Substitutions in a nanobody against a sigma 70 region 4 domain protein

The target was an RNA polymerase sigma factor 70 region 4 type 2 domain-containing protein: MDAREYLDTVRAAQRGIDRRLAVIESMQAREQVRAQRYDAVGKGAHGTDFMRSTDDRIDYERRSGAELSELRHEVERGRELCAGVRSANPGKRWGDVLELRYCEDRTLQEIAGTLGVSVRSIQADLSAALDWVNLTGLARARQGRGAAEI

The starting binder was a 123-residue nanobody: QVQLQESGGGLVQPGGSLRLSCAASGFTFRDYAMSWVRQAPGEGREWVSDIRQVSSRTFYADSVKGRFTIARDNVKNTLYLLMDSLKSDDTAVYYCARPERTDDDGELDDYHWGQGTQVTVSS

Folding the sequences together gives this model.
């Protein structure tokens, strides 16, 4: 798996985290509305409707919890690669650009603004960083080792 | 065909507020990150804000942080920009923009653009 293919899986994992957290947040918002109605009405059929939506959220969170843990591990492995790139290339923006792009799923405009450079410079940094990782290999890059006898 | 139609611009006093809308059609809106970009007379285009496919991931240019809020409604296929504490420097045509691809945003020149809506901040 080349560097771009690998880092695309890291970005997809981050997108998966964001999507799952958004679903949980939406379910929690609905529960708060139903809880307010339950307190106003008291016992009865509304209580069973409230418990069903809470049960649905708990089931989703349990299933999503295992998935989120795996996705977070995948993103953390990607951050380790970016840290290795930074360590091996301290005078370059490469580690920072890879992390912002793939581990944080930022756009080129956001990265350029954050680092105070042009989008074209960010694209050049990305291309050079990926080439370096491909030449060095994921395992060596993650360890912060230089490219093998460039 | 990708269509982006901005609305909600107008004349407002400094310190005032506006809400811009962008109606999107011709593509699956929820699959794309979306952007607001502005252009003042005689100047280049200035990126204002991005929002990811999920509404919780938002980013802002330093010049608008704390004053502007980007939002999206994936049911209505609509992008919003809530602008508060407006200044004369915010006077520009505001464009809704979409990257060419879902997985790579590229340069702004490659985006699909709306026609723009004028925002004028003057006393």
């Amino acid at each position: 798996m080349d560097a771009r293919e690998y880092l695309d899986t890291v970005r997809a994992a981050q997108r998966g985290i964001d999507r799952r957290l958004a679903v949980i947040e939406s379910m929690q918002a609905r529960e708060q509305v139903r809880a307010q109605r339950y307190d106003a009405v008291g016992k009865g059929a509304h209580g069973t409707d409230f418990m069903r939506s809470t049960d649905d959220r708990i089931d989703y969170e349990r299933r999503s919890g295992a998935e989120l843990s795996e996705l977070r591990h995948e993103v953390e492995r990607g951050r380790e690669l970016c840290a290795g790139v930074r360590s091996a290339n301290p005078g370059k923006r490469w580690g920072d650009v890879l992390e912002l792009r793939y581990c944080e799923d930022r756009t080129l405009q956001e990265i350029a603004g954050t680092l105070g450079v042009s989008v074209r410079s960010i694209q050049a940094d990305l291309s050079a960083a990926l080439d370096w990782v491909n030449l060095t290999g994921l395992a060596r890059a993650r360890q912060g080792r230089g490219a093998a006898e460039i | 065909q990708v269509q982006l139609q901005e609305s909600g611009g107008g004349l407002v006093q400094p310190g005032g507020s506006l809400r811009l809308s962008c109606a999107a059609s011709g593509f699956t809106f929820r699959d794309y990150a979306m952007s607001w970009v502005r252009q003042a007379p005689g100047e280049g285009r200035e990126w204002v804000s991005d929002i990811r496919q999920v509404s919780s991931r938002t980013f802002y240019a330093d010049s608008v942080k704390g004053r502007f809020t980007i939002a999206r409604d994936n049911v209505k296929n609509t992008l919003y920009l809530l602008m508060d504490s407006l200044k004369s420097d915010d006077t520009a045509v505001y464009y809704c923009a979409r990257p060419e691809r879902t997985d790579d945003d590229g340069e702004l020149d490659d985006y699909h653009w709306g026609q723009g809506t004028q925002v004028t901040v003057s006393s």

The site was largely helical. Initially, the binder's CDR2 loop reached target Asp18, Arg19 and the stretch from Glu104 to Glu110, with CDR3 and framework Trp47 adding contacts. Numbering is sequential along each chain, not by an antibody scheme. All structures here were computed, and every effect on binding is a prediction, not a measurement.

The first candidate was R52T. Binder Arg52, in CDR2, formed a salt bridge with target Asp105 and a hydrogen bond to its backbone. The variant was predicted to engage the target less strongly than the starting design. No reliable pose emerged, but threonine probably lacked the reach and charge to replace arginine.

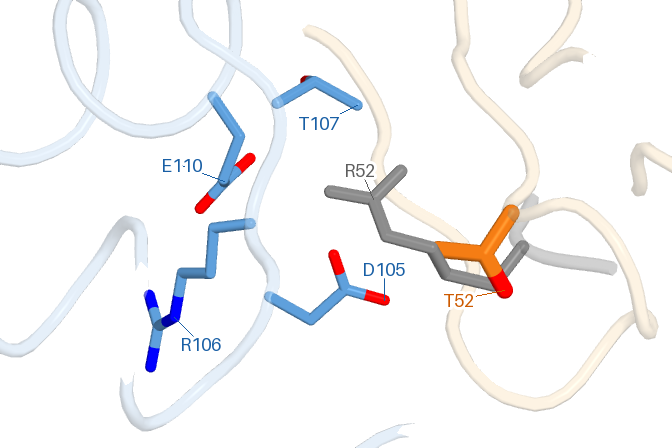
R52T is shown near target Asp105 and Glu110, with the old side chain gray, the new one orange and target residues blue. Only one of the repeated predictions is pictured each time, with dashes for its possible hydrogen bonds; some don't hold up in repeat predictions, and the text doesn't count them.

D105N changed the binder's own Asp105, in CDR3, which paired with target Arg101, rested on Thr107 and hydrogen-bonded to the Leu108 backbone. Predicted binding was greatly diminished. The variant could not be placed with confidence. Since asparagine is similar in shape but neutral, the starting pose may have depended on this charge.

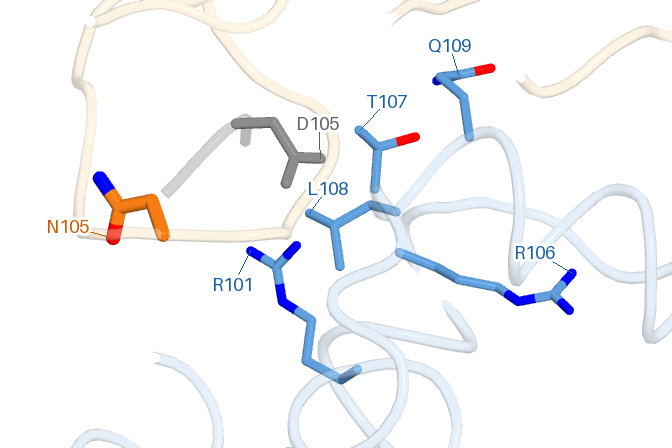
D105N is laid onto the earlier pose, near target Arg101, Thr107 and Leu108.

R52E returned to the binder arginine that held target Asp105. The modelled grip loosened sharply, and the starting design remained the parent sequence. Although the pose was uncertain, repulsion from this acidic patch would explain why glutamate fared worse than threonine.

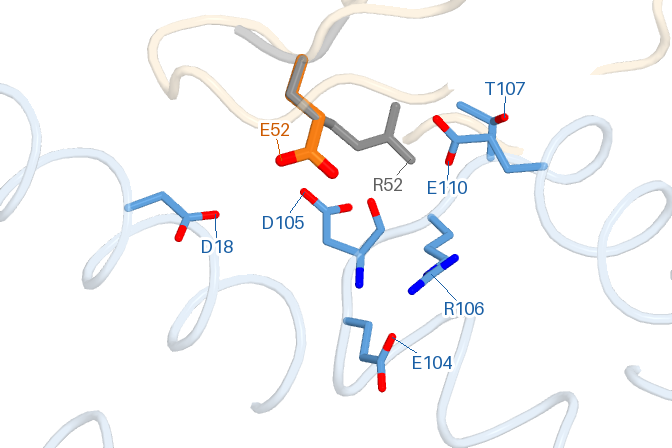
R52E is laid onto the earlier pose, near target Glu104, Asp105 and Glu110.

V54T replaced a CDR2 valine lying against target Asp18 and Arg19. According to the structural model, it increased binding, and this candidate became the parent sequence. The binder shifted, setting Thr54 against target Ala22 and bonding the backbone of binder Ser55 to target Glu25. Binder Asp50 lost hold of target Thr107, and binder Arg52 lost its salt bridge to target Asp105. A hydroxyl probably suited these polar surroundings better than a methyl group.

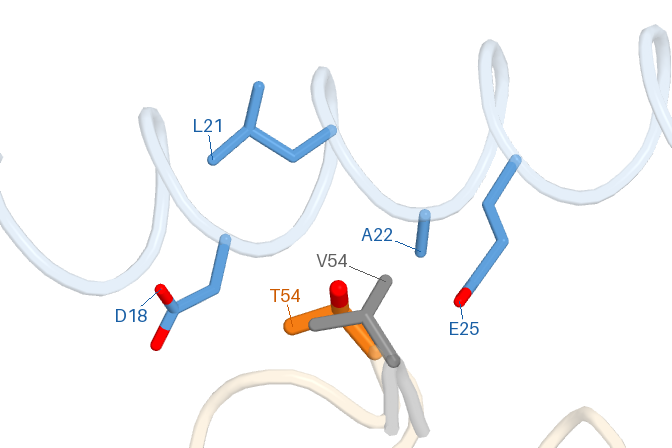
V54T is shown near target Asp18, Ala22 and Glu25, with the old binder laid onto the new pose.

R101E reversed the charge of binder Arg101, a CDR3 residue without a consistent target partner. The binder showed a large gain in predicted affinity, and the substitution was carried forward. In another shifted pose, Glu101 formed salt bridges with target Arg15 and Arg19, while CDR1 residues Arg30 and Asp31 reached target Val23 and Arg19, respectively. The likely reason was that an acid complemented a basic patch that arginine would repel.

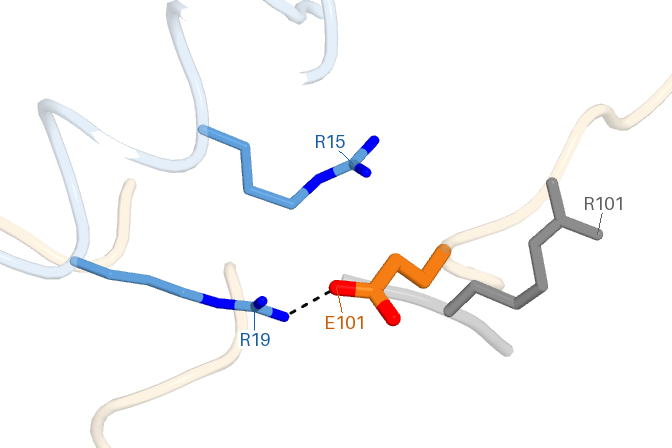
R101E is shown with target Arg15 and Arg19, with the old binder laid onto the new pose.

R30N+D103K altered two loops. Binder Arg30 lay on target Ala22 and Val23, near the target's own Arg30, while binder Asp103 paired with target Arg4 close to Asp8. The computed effect on binding was unfavorable. Asn30 hydrogen-bonded to target Ser26, Lys103 found no lasting partner, and target Arg19 traded its salt bridge with binder Glu101 for one with binder Asp31. Lost CDR1 packing may have contributed, but the two substitutions could not be separated.

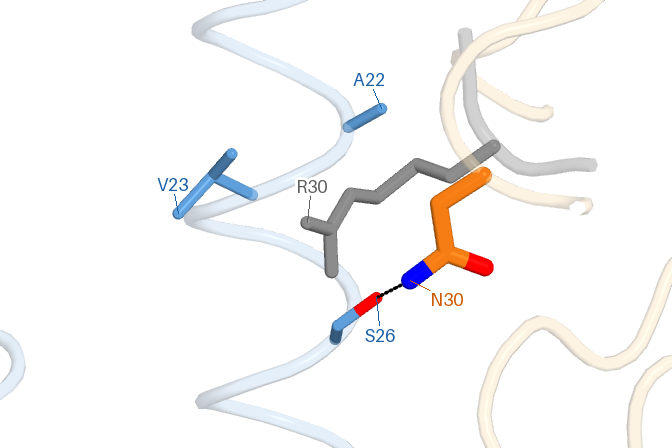
R30N is shown with target Ala22, Val23 and Ser26.

T54V+S55G changed neighbors in CDR2. In the parent sequence, Thr54 now touched target Asp18 and hydrogen-bonded to Glu25, which the backbone of binder Ser55 also held. The variant was predicted to engage the target less strongly than its parent. Val54 settled against target Leu21 and Ala22, and Gly55 kept the backbone bond. Either the missing threonine hydroxyl or glycine's flexibility could have been responsible.

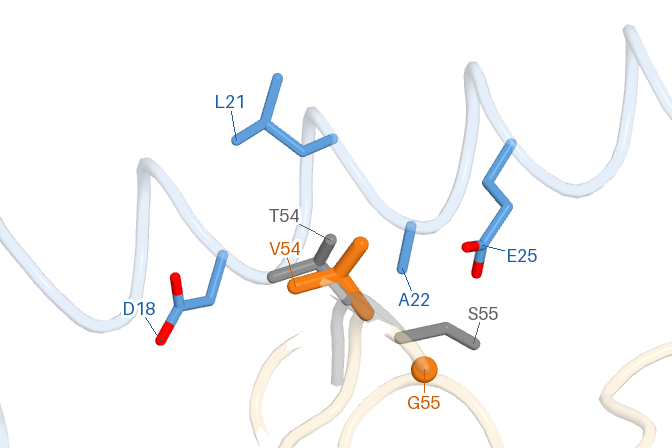
T54V+S55G is shown with target Asp18, Leu21, Ala22 and Glu25.

D103G removed the binder side chain that paired with target Arg4 near Asp8. Predicted binding was roughly preserved, and the parent sequence stayed. Gly103 only grazed target Arg101, while binder Asp105 regained contact with target Thr107 and Leu108. The Arg4 salt bridge appeared dispensable, perhaps because these contacts or reduced repulsion from Asp8 offset its loss.

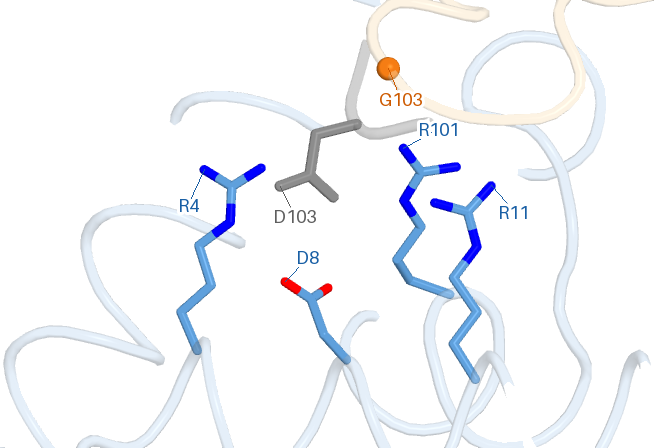
D103G is shown with target Arg4, Asp8, Arg11 and Arg101.

D50Q altered CDR2 Asp50, which in this parent again hydrogen-bonded to target Thr107 and lay against the like-charged Glu110. The modelled grip loosened greatly. No dependable pose was available to explain this, but the short aspartate's fit to Thr107 may have mattered more than any relief from repulsion.

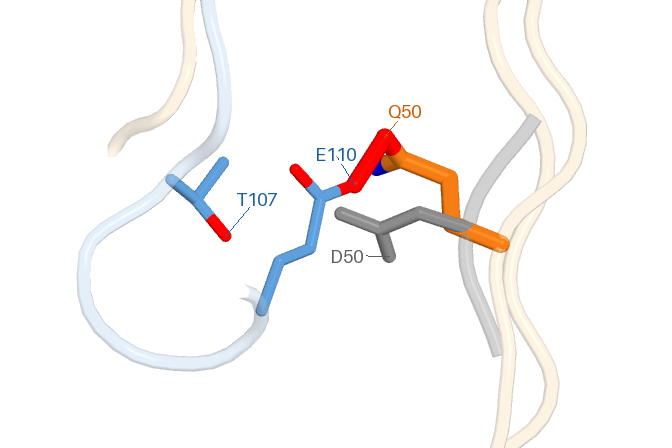
D50Q is shown with target Thr107 and Glu110.

R52K+Q53A came next. Binder Arg52 now paired with target Glu110 while bonding to the Asp105 backbone, and binder Gln53 rested on target Asp18 and Arg19. According to the model, the pair increased binding, and both substitutions entered the parent sequence. Lys52 and Ala53 kept the same contacts, so these did not explain the gain, and neither substitution could be credited alone. Lysine did preserve the positive charge that threonine and glutamate had lacked.

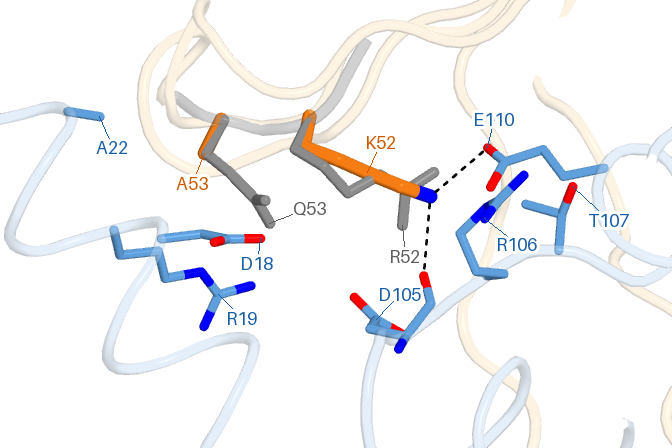
R52K+Q53A is shown with target Asp18, Arg19, Asp105 and Glu110.

T54R replaced the binder threonine that touched target Asp18 and bonded to Glu25. The binder showed a large loss in predicted affinity relative to its parent. Arg54 merely brushed target Ala22, and the pose moved, costing CDR1 its packing against target Ala22 and Val23 and its backbone bond to Arg19. Arginine was probably too bulky here, despite the nearby acids.

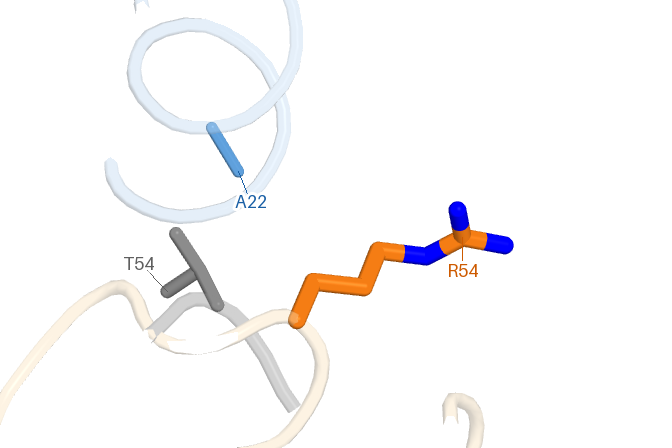
T54R is shown with target Ala22, with the old binder laid onto the new pose.

T54V, this time alone, exchanged the same threonine, with its bond to target Glu25, for a nonpolar residue of similar size. The computed effect was strongly unfavorable. Val54 leaned on target Arg19, and the binder shifted and lost the same CDR1 contacts. Because size hardly changed, the hydroxyl seemed to be what helped hold the pose.

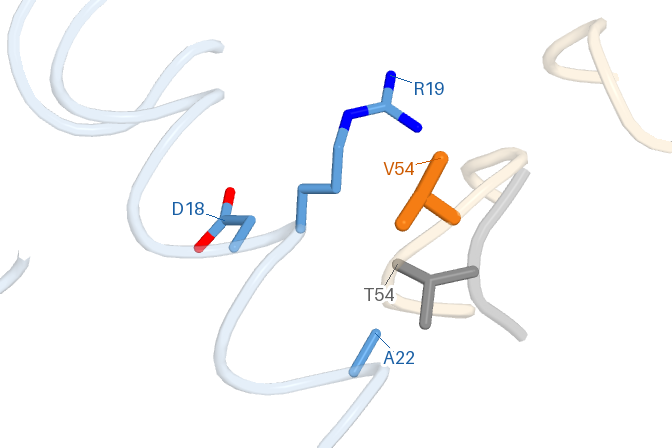
T54V is shown with target Asp18, Arg19 and Ala22, with the old binder laid onto the new pose.

D50F+Y111N changed binder Asp50, the partner of target Thr107, and CDR3 Tyr111, which only skimmed target Thr107 and Gln109. The variant was predicted to engage the target far less strongly than its parent. Its placement was unresolved. Phenylalanine's bulk and inability to keep the hydrogen bond were plausible causes, given D50Q, though Y111N could also have contributed.

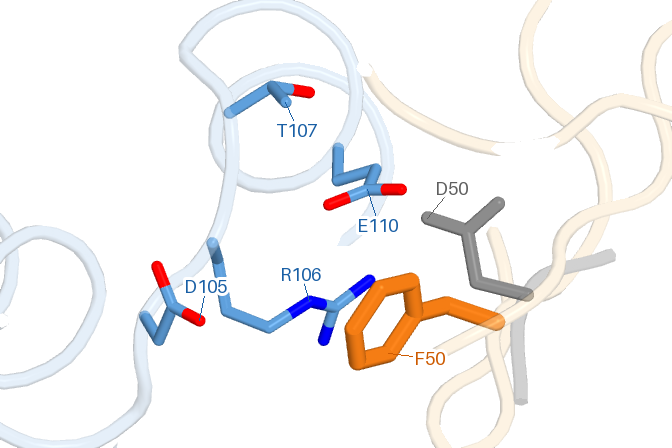
D50F is shown with target Asp105, Arg106, Thr107 and Glu110.

D105G removed the side chain of binder Asp105, which had no persistent target contact in this parent. Predicted binding was about unchanged, and the substitution was not kept. Gly105 made only slight contact with target Arg101. The contrast with D105N suggested that this position mattered less once the pose had moved.

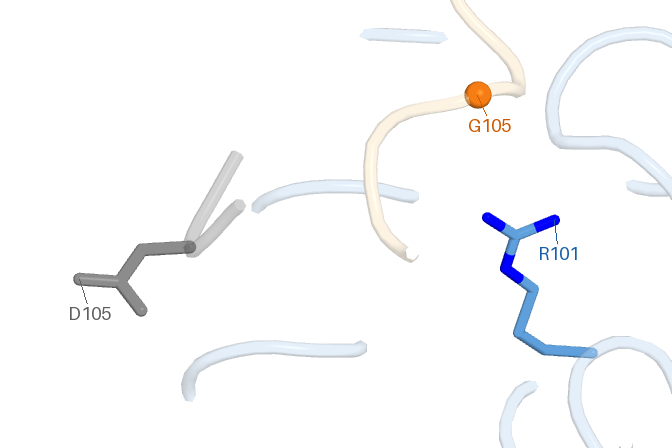
D105G is shown with target Arg101, with the old binder laid onto the new pose.

T102W enlarged CDR3 Thr102, which lightly touched target Arg11. The modelled grip neither tightened nor loosened appreciably, and the parent sequence stood. Trp102 only grazed target Arg11 and Arg15, so its ring probably buried little extra surface.

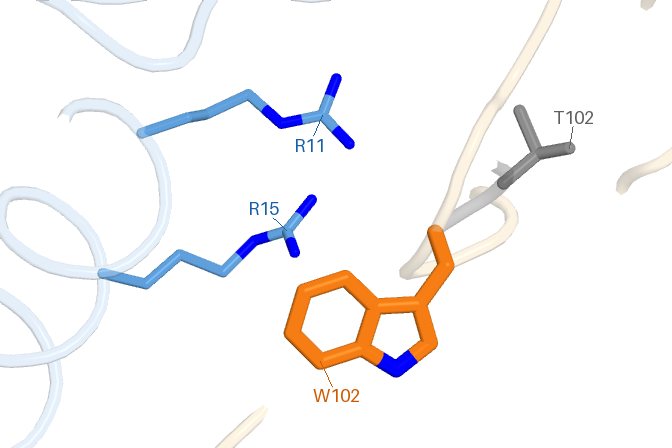
T102W is shown with target Arg11 and Arg15.

The best design overall carried R52K+Q53A+V54T+R101E and was predicted to bind far better than the start, with a confidently modelled interface: QVQLQESGGGLVQPGGSLRLSCAASGFTFRDYAMSWVRQAPGEGREWVSDIKATSSRTFYADSVKGRFTIARDNVKNTLYLLMDSLKSDDTAVYYCARPEETDDDGELDDYHWGQGTQVTVSS

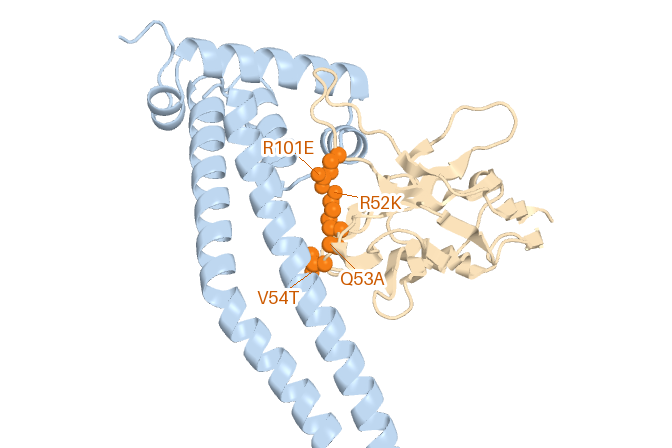
The final complex is shown with the target pale blue, the binder pale orange and side chains that differ from the start as orange spheres.

For this target, the predictions favored matching charge patch by patch. An acid at binder position 101, facing target Arg15 and Arg19, gave the largest gain. Position 52 favored a positive side chain near target Asp105 and Glu110, and alanine sufficed beside it at 53. Short hydrogen-bonding side chains were preferred at two positions, with binder Asp50 meeting target Thr107 and binder Thr54 meeting target Glu25.

Around these, binder Arg30 and Asp31 lay along the target helix from Arg19 to Val23. Binder Arg57 paired with target Asp18, and binder Trp47 and Phe59 packed around target Glu110, although these three were never varied. Single substitutions at binder positions 102, 103 and 105 made little difference in the later pose. The predictions argued against removing or reversing the positive charge at 52, putting a larger neutral residue at 50, or giving 54 a nonpolar or long, charged side chain.